# Antibody Fv design against Chitinophaga RraB

Target, the ribonuclease E inhibitor RraB from Chitinophaga (possibly one domain of the protein): MTEKEVLIKKVVNEQLENIDGIISILGKKGKTEGSELLLLFYFFSSEENKLKVLENRLLNLGFTEEDLYEDEGDFSLDIEYETRFSKKSIVDIITTVSTLCVELDVEFDGWEAEV

Starting antibody Fv, heavy and light variable domains: VH: EVQLQESGPSLVKPSQTLSLTCSVTGDSNTNQKQSWIRKFPGNKLEYMGYILFGGGEKYHPSLKSRISITRDTSKNQYYLQLNSVTTEDTATYYCARNKLEYWGQGTSVTVSS VL: DIVLTQSPATLSVTPGDSVSLSCRASQSRRVTYHWYQQKSHESPRLLIKYVKERESGIPSRFSGSGSGTDFTLSINSVETEDFGMYFCQQKRFSKVTFGGGTKLEIK

Predicted structure:
Amino acid sequence: MTEKEVLIKKVVNEQLENIDGIISILGKKGKTEGSELLLLFYFFSSEENKLKVLENRLLNLGFTEEDLYEDEGDFSLDIEYETRFSKKSIVDIITTVSTLCVELDVEFDGWEAEV
Amino acid sequence: EVQLQESGPSLVKPSQTLSLTCSVTGDSNTNQKQSWIRKFPGNKLEYMGYILFGGGEKYHPSLKSRISITRDTSKNQYYLQLNSVTTEDTATYYCARNKLEYWGQGTSVTVSS
Amino acid sequence: DIVLTQSPATLSVTPGDSVSLSCRASQSRRVTYHWYQQKSHESPRLLIKYVKERESGIPSRFSGSGSGTDFTLSINSVETEDFGMYFCQQKRFSKVTFGGGTKLEIK
């Protein structure tokens, strides 16, 4: 396993640490397999250009509502993704996002599901 | 250049359904978010909601029980339906692109007996 | 809940004056701020995005500033075409909130 592959796995594990808890909450809120689900993503970097590259990659993957802005000496990218609820769908998109963040050297600050 | 134009009735009776159409020209709707906004007498703006290219929609919580935003991508048209209107729904209604950089001209709707 | 308070509600000025319009938010985390102009019988027009970025075609006499919860739209040397309503807007993903507006009118 390459050094980059190890780092991707680490980021994926961190971002999915509470996935079963999140799935449980979504079920209690009435989400079932195939329900519409909105995922919200948070990124930052000290280098705006890295976020511009990430933004473009995510837009090409169907992400929307992007905002790239300066905050206290860093830059933030907030962006969302609409999908159909399934654990597999969430894990797949988190893995894709984590891979991009490692490739582009961008901090993946977190994500959440909105009901 | 993208252009948006609202159309629909200018007068609707209380308890009826308000139906408006937004016609878009000069742009593909691919990867676009289409929003509806209204301006009340007294110049207050309210963001009503949107529809995504993929068909997902989101609404202002105060309107969720009676609003519907839909689309016909083959006609490049977007529709607002607001049920059970009252005089408090009297406003100018606008459609707009995702980041609200382009707006239609607006259509004035009065709800009155 | 996020509340946007714009002040003053009305600002009366003479063309050539320089003015500042205020927008205050109750929260600032993970949100962006934008300014819109609406002249009489026109649709709103985006002026400033992301606090300080002028939209294409907006004259340089318009500028934005601020941080945290306090934001300002400045108009250096108001021109007669500038009279109208000014709205600040806060956005957090799909959640969009407008301020109550400031009316800029001739003195």
């Amino acid at each position: 396993m390459t050094e980059k592959e190890v780092l991707i796995k680490k980021v994926v594990n961190e971002q999915l640490e509470n996935i079963d808890g999140i799935i449980s909450i979504l079920g209690k809120k009435g989400k079932t397999e195939g329900s519409e689900l909105l995922l919200l993503f948070y990124f930052f970097s000290s280098e705006e250009n890295k976020l511009k590259v990430l933004e473009n990659r995510l837009l090409n993957l169907g992400f929307t509502e992007e905002d790239l802005y300066e905050d206290e000496g860093d830059f933030s990218l907030d962006i969302e993704y609409e999908t159909r609820f399934s654990k597999k769908s969430i894990v797949d998109i988190i893995t894709t996002v984590s891979t991009l963040c490692v490739e582009l050297d961008v901090e993946f600050d977190g994500w959440e599901a909105e009901v | 250049e993208v252009q948006l134009q609202e159309s629909g009735p200018s007068l609707v009776k209380p308890s009826q359904t308000l139906s408006l159409t937004c016609s878009v020209t000069g742009d593909s709707n691919t990867n676009q978010k289409q929003s509806w906004i209204r301006k009340f007498p007294g110049n207050k703006l309210e963001y009503m909601g949107y529809i995504l290219f993929g068909g997902g929609e989101k609404y202002h919580p105060s309107l969720k029980s009676r609003i519907s935003i839909t689309r016909d991508t083959s006609k490049n048209q977007y529709y607002l339906q607001l049920n059970s209107v009252t005089t408090e729904d009297t406003a100018t209604y606008y459609c707009a692109r995702n980041k609200l950089e382009y707006w239609g001209q607006g259509t004035s709707v009065t709800v009155s007996s | 809940d996020i509340v946007l308070t714009q002040s003053p509600a009305t600002l009366s000025v003479t063309p050539g004056d320089s003015v500042s319009l205020s927008c205050r938010a109750s929260q600032s985390r993970r949100v962006t701020y934008h300014w819109y102009q609406q002249k009489s019988h026109e649709s709103p027009r985006l002026l400033i995005k992301y606090v300080k970025e002028r939209e294409s075609g907006i004259p340089s006499r318009f500028s934005g500033s601020g941080s945290g919860t306090d934001f300002t739209l400045s108009i250096n040397s108001v021109e007669t075409e500038d009279f109208g309503m000014y709205f600040c807007q806060q956005k957090r993903f799909s959640k969009v909130t407008f301020g109550g507006g400031t009316k800029l009118e001739i003195k």

The site lay on the target strands spanning E36 to Y42, D67 to Y69 and D78 to E82, together with loop residues including T64, E65, E66 and E114. It was a strongly acidic surface, interspersed with leucines and aromatic rings. Residues are numbered sequentially along each chain, not by an antibody scheme. Antibody residues are labelled heavy-chain or light-chain, and the residues they contact belong to the target.

All structures and binding effects described here came from computation, not measurement. Each step was compared with the parent, meaning the best design up to that point.

## 1. Light-chain Y50L

Light-chain Y50L, in CDR-L2, made predicted binding weaker. The tyrosine had donated a hydrogen bond to target D67 and rested against D67 and Y69. The variant could not be placed reliably on the target, so its contacts were unknown. Leucine is hydrophobic but has neither a hydroxyl nor a flat ring, and the loss of one or both probably mattered. The starting design remained the parent.

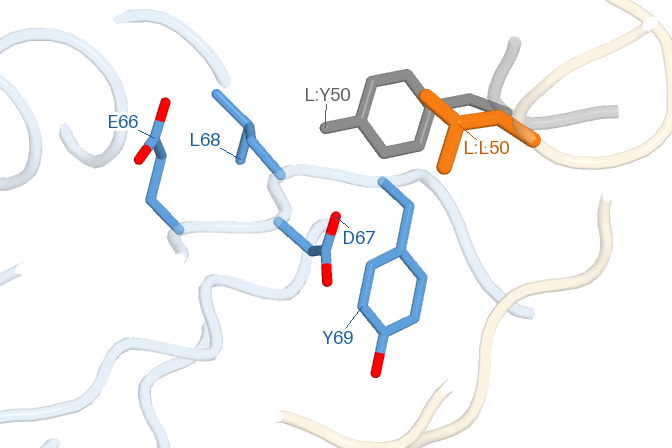
Light-chain Y50L beside target D67 and Y69, with the old side chain in gray, the new one in orange and target residues in blue. Here and below, any dashes link polar atoms that lie close in one sampled model; a bond that most other predictions lack is treated as absent in the text.

## 2. Heavy-chain L52N and light-chain Y50E

With heavy-chain L52N and light-chain Y50E, the modelled interaction got much weaker. In the parent, heavy-chain L52 of CDR-H2 lay against target E82, while light-chain Y50 engaged D67 and Y69. No dependable binding arrangement emerged for the variant. A glutamate next to D67 would be expected to repel it, and asparagine offers less nonpolar surface than leucine, but the two effects could not be separated. Neither substitution was kept.

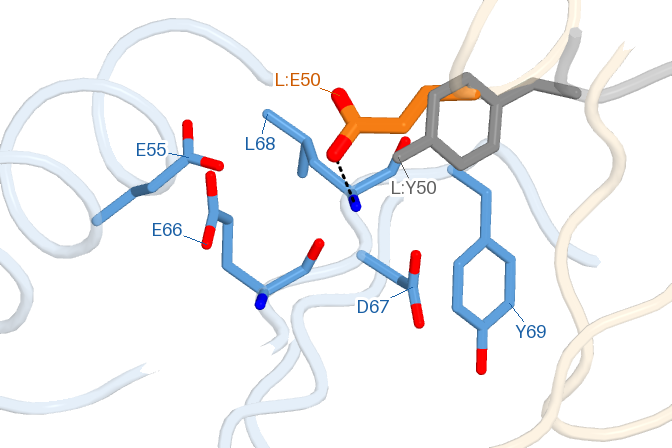
Light-chain Y50E with target E55, E66, D67, L68 and Y69.

## 3. Heavy-chain Y50R and light-chain R30V

Predicted binding was weaker for heavy-chain Y50R combined with light-chain R30V. Heavy-chain Y50, in CDR-H2, had only grazed target L38 and E80. Light-chain R30, in CDR-L1, had lain against Y42 and formed salt bridges with D78 and D109, which valine cannot do. That loss was a plausible cause, although the variant's placement was uncertain and the new heavy-chain arginine may also have fitted poorly. The parent stayed the same.

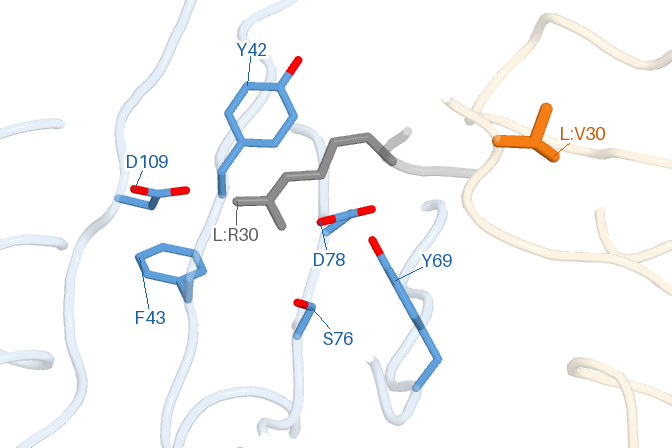
Light-chain R30V near target Y42, D78 and D109, with the variant superimposed on the earlier design's pose.

## 4. Heavy-chain G54K

Heavy-chain G54K, in CDR-H2, made the modelled interaction stronger. The glycine had no consistent contact with the target, and the lysine only brushed G62. Nearby, heavy-chain L52 gained packing against T64. These modest changes did not fully explain the result; extra positive charge facing an acidic surface, or a small shift of the loop, may have helped. This variant became the parent.

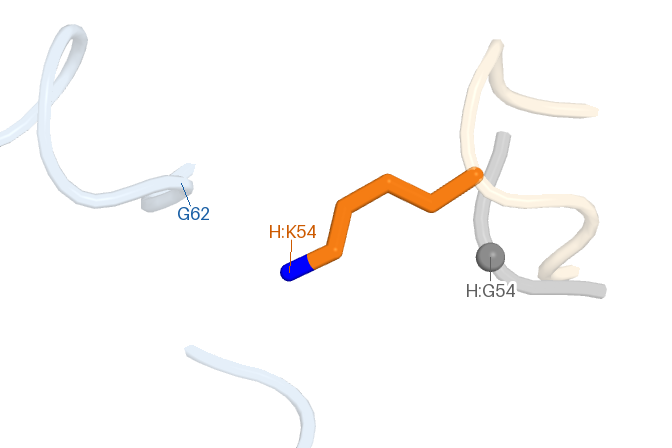
Heavy-chain G54K and target G62.

## 5. Light-chain F93G and S94Y

Light-chain F93G and S94Y, both in CDR-L3, left predicted binding about the same. F93 had covered target L40, Y42, D78, I79 and E80, whereas glycine scarcely reached E65 and E80. At position 94, a serine that had just skimmed those glutamates gave way to a tyrosine that packed against L38 and E65 and made a backbone hydrogen bond to E80.

Heavy-chain K58 gained salt bridges with E36 and E82, but heavy-chain K33 lost its packing on E65, and heavy-chain K99 lost its packing and salt bridge with E66. Gains and losses appeared to cancel, and the pair was not carried forward.

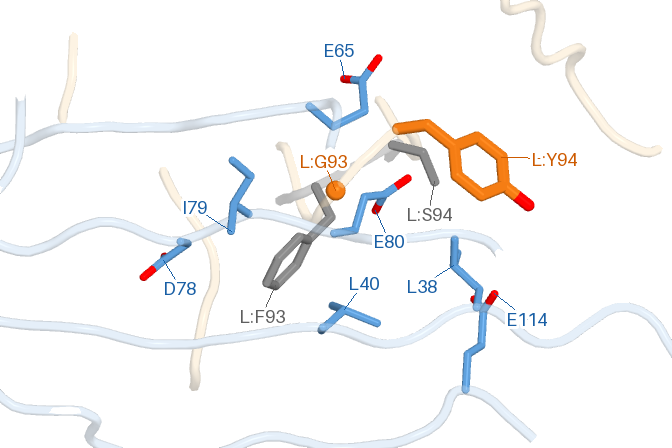
Light-chain F93G and S94Y among target L38, L40, E65, D78, I79 and E80.

## 6. Heavy-chain K33E

Reversing a CDR-H1 charge with heavy-chain K33E gave weaker predicted binding. The lysine had formed a salt bridge with target E65. The glutamate still packed there and found a hydrogen bond to T64, but it put negative charge close to E65 and E80. Light-chain K91 also lost its hydrogen bond to the E65 backbone and its packing on D67. CDR-H2 rearranged its contacts with T64 and gained some with E82, apparently too little to offset the repulsion. The lysine was retained.

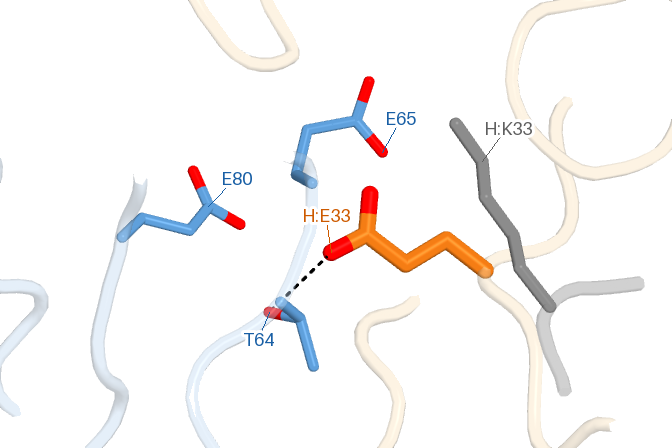
Heavy-chain K33E with target T64, E65 and E80.

## 7. Heavy-chain N31W and light-chain Y50E

Heavy-chain N31W together with light-chain Y50E made predicted binding much weaker. Heavy-chain N31, in CDR-H1, had been in only marginal contact with target L59, and the variant had no trustworthy placement to show what tryptophan did there. As in step 2, an acid replaced the tyrosine that bonded to D67. The recurrence cast suspicion on light-chain Y50E, though it was never tested alone. Both substitutions were dropped.

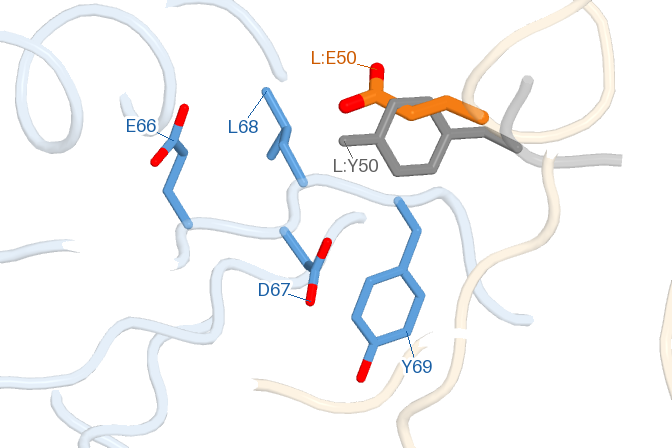
Light-chain Y50E beside the target stretch from E66 to Y69.

## 8. Heavy-chain K99Y and light-chain K91H

The modelled interaction became much weaker with heavy-chain K99Y and light-chain K91H. Heavy-chain K99, in CDR-H3, had formed salt bridges with target E66 and D67 and a hydrogen bond to the E66 backbone. Light-chain K91, in CDR-L3, had done likewise with E65 and D67 and the E65 backbone. The variant's position on the target was unresolved. Tyrosine is neutral and histidine mostly so, which suggested that this acidic stretch had lost its charge partners. The parent was unchanged.

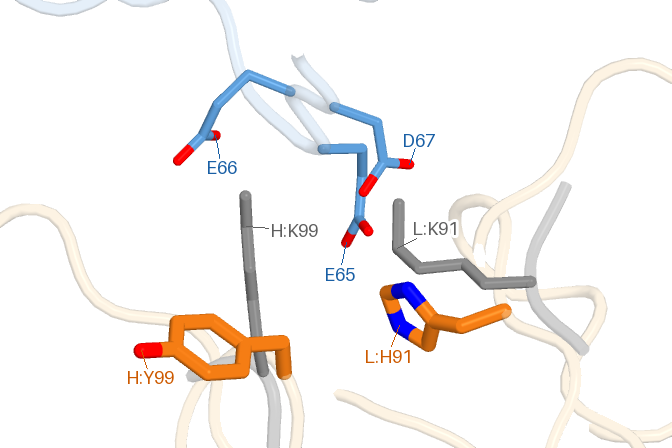
Heavy-chain K99Y and light-chain K91H near target E65, E66 and D67, with the variant overlaid on the earlier design's pose.

## 9. Heavy-chain K99H and light-chain Y50R

Pairing heavy-chain K99H with light-chain Y50R led to much weaker predicted binding. The substitutions removed the lysine that held target E66 and D67 and the tyrosine that lay on D67 and Y69, and no reliable complex was obtained. Arginine could in principle pair with D67, so a suitable charge at light-chain 50 seemed insufficient, at least without heavy-chain K99. Neither change was adopted.

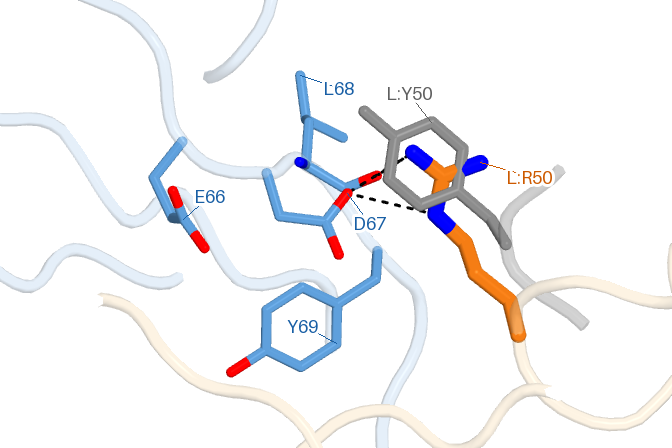
Light-chain Y50R with target E66, D67, L68 and Y69.

## 10. Light-chain V31G and T32I

Predicted binding got stronger with light-chain V31G and T32I, in CDR-L1. Position 31 made no lasting target contact as either valine or glycine. Isoleucine at 32 packed against D67 and Y69, as threonine had. Elsewhere, heavy-chain K58 gained packing on L38, heavy-chain L52 left T64, and light-chain K52 lost a salt bridge with E70.

The contacts offered no clear explanation. A larger nonpolar side chain may have suited the Y69 ring, and glycine may have let the loop adjust. Both substitutions passed into the new parent.

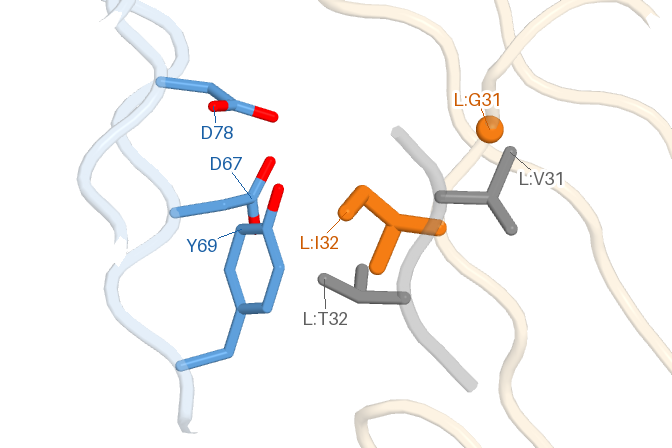
Light-chain T32I and V31G near target D67, Y69 and D78.

## 11. Light-chain S94I

Light-chain S94I weakened the modelled interaction. In this parent the serine packed against target E65. Isoleucine lost that contact and only grazed E114, while neighbouring light-chain K95 lost its salt bridge with E114. A branched, wholly nonpolar side chain probably sat poorly among these glutamates. Size alone was an unlikely cause, since tyrosine had been accommodated alongside F93G in step 5. The serine stayed.

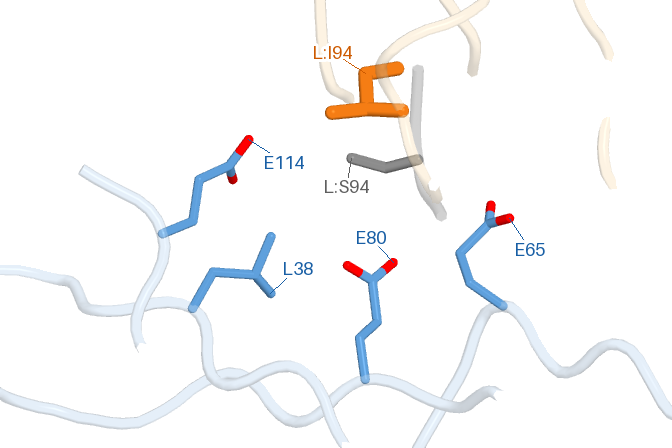
Light-chain S94I with target L38, E65, E80 and E114.

## 12. Light-chain K91R

After light-chain K91R, predicted binding was much weaker. The lysine had bridged target E65 and D67, hydrogen-bonded to the E65 backbone and packed against D67. Arginine kept only the salt bridge with D67. Because the charge was unchanged, geometry was the likely cause: the broad guanidinium group apparently could not sit where the compact amine had. The substitution was discarded.

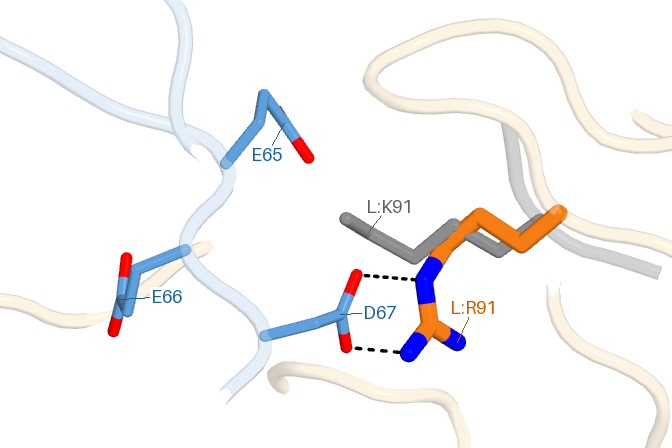
Light-chain K91R beside target E65, E66 and D67.

## 13. Heavy-chain Y50E and light-chain S94R

The combination of heavy-chain Y50E and light-chain S94R gave a weaker modelled interaction. By now heavy-chain Y50 packed against target E65 and hydrogen-bonded to it, whereas glutamate made no stable contact. The light-chain arginine left E65, packed against L38 and E80, and formed a salt bridge with E80.

Heavy-chain K54 gained packing on E82, but heavy-chain K58 left L38, and the salt bridges from heavy-chain K99 to D67 and light-chain K95 to E114 disappeared. Reduced contact with E65 may have outweighed the gains, though neither substitution could be blamed individually. The parent was kept.

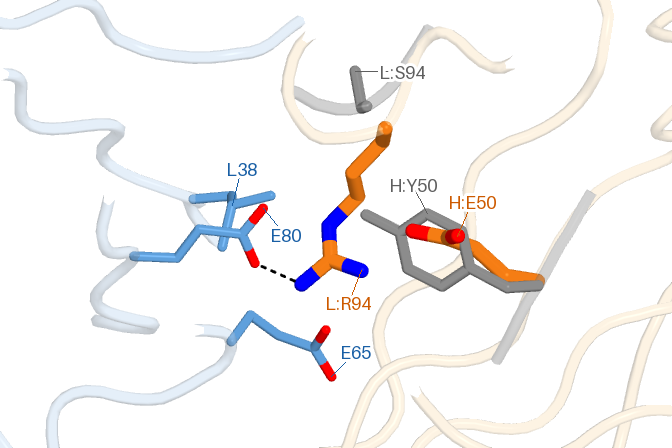
Light-chain S94R and heavy-chain Y50E near target L38, E65 and E80, with the old binder superimposed on the new pose.

## 14. Heavy-chain F53P and G56I

With heavy-chain F53P and G56I, in CDR-H2, the modelled interaction got stronger. Neither position had held a steady target contact in the parent. Proline now rested on T64, and isoleucine packed against E36, L37, L38 and E82, with a backbone hydrogen bond to E82. Heavy-chain L52 gained packing on L38 and E82, and heavy-chain K54 made a backbone hydrogen bond to E82.

Heavy-chain K58 lost its packing on L38, and the salt bridges from heavy-chain K99 to D67 and light-chain K95 to E114 were lost. The closer fit of the loop, perhaps stiffened by proline, seemed to more than compensate. The pair was carried forward together.

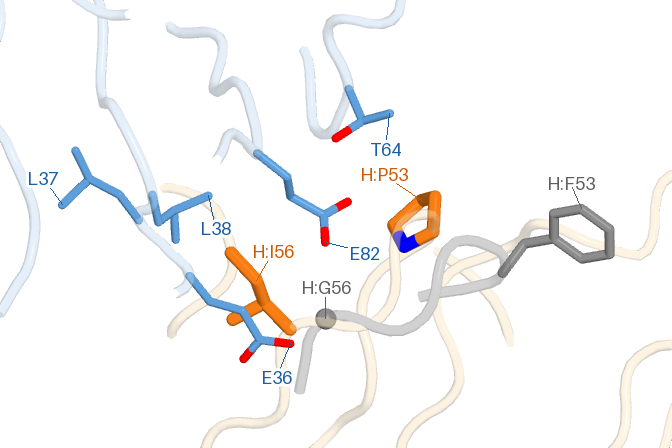
Heavy-chain G56I and F53P with target E36, L37, L38, T64 and E82, with the old binder overlaid on the new pose.

## 15. Heavy-chain Q32D and light-chain S94V

Heavy-chain Q32D with light-chain S94V made predicted binding much weaker. Heavy-chain position 32, in CDR-H1, had no persistent target contact before or after. Light-chain S94 had packed against E65 and hydrogen-bonded to E80, while valine, lacking a hydroxyl, lay against E114 instead. Light-chain F93 lost contact with F41, and heavy-chain K33 gained packing on E65. The valine's behaviour resembled that of isoleucine in step 11, but added negative charge from the aspartate may also have contributed. Neither was kept.

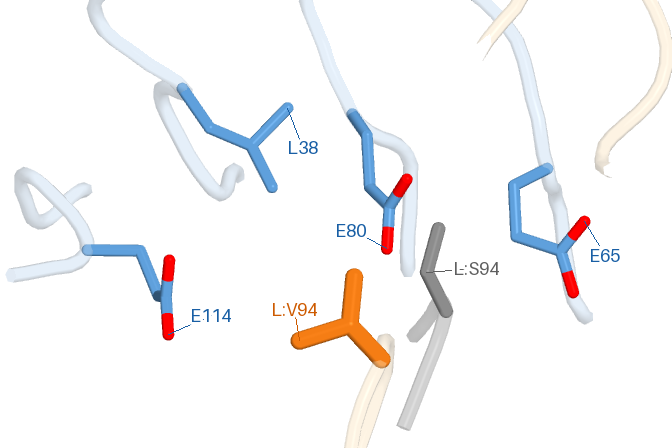
Light-chain S94V among target L38, E65, E80 and E114.

## The final design

The best design was the one from step 14: VH: EVQLQESGPSLVKPSQTLSLTCSVTGDSNTNQKQSWIRKFPGNKLEYMGYILPKGIEKYHPSLKSRISITRDTSKNQYYLQLNSVTTEDTATYYCARNKLEYWGQGTSVTVSS VL: DIVLTQSPATLSVTPGDSVSLSCRASQSRRGIYHWYQQKSHESPRLLIKYVKERESGIPSRFSGSGSGTDFTLSINSVETEDFGMYFCQQKRFSKVTFGGGTKLEIK

It carried heavy-chain F53P, G54K and G56I and light-chain V31G and T32I. Its predicted binding was much stronger than that of the starting design, and its interface was modelled with confidence.

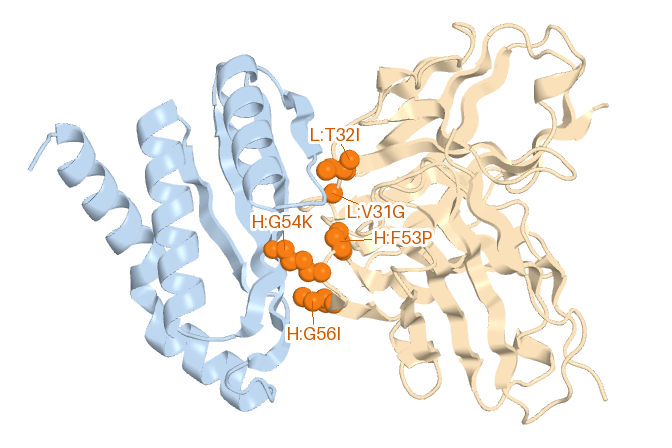
The whole final complex, with the target in pale blue, the binder in pale orange and side chains that differ from the start as orange spheres.

## What the target wanted from a binder

The predictions favored lysines facing the target's E65 to D67 stretch: heavy-chain K33 at E65, heavy-chain K99 at E66, and light-chain K91 between E65 and D67. The evidence was most direct for K33 and K91, since K99 was changed only in pairs. Heavy-chain K58 added a salt bridge with E114, and lysine was preferred to glycine at heavy-chain 54.

Around these charges, the models favored close packing. Light-chain Y50 supplied a ring and a hydroxyl for D67 and Y69, beside light-chain I32, which arrived together with G31. Heavy-chain L52, P53 and I56 gave nonpolar cover to L38, T64 and E82, while the CDR-H2 backbone hydrogen-bonded to E82. Light-chain R30 lay on Y42, and light-chain S94 offered a hydrogen bond to E80. Light-chain F93 covered the patch around L40 and Y42, although it could be traded for glycine when tyrosine occupied position 94.

The predictions argued against adding acids near this acidic site, replacing light-chain Y50, and putting branched nonpolar residues at light-chain 94. They also showed that positive charge had to fit its position, since even arginine in place of light-chain K91 made the modelled interaction much weaker.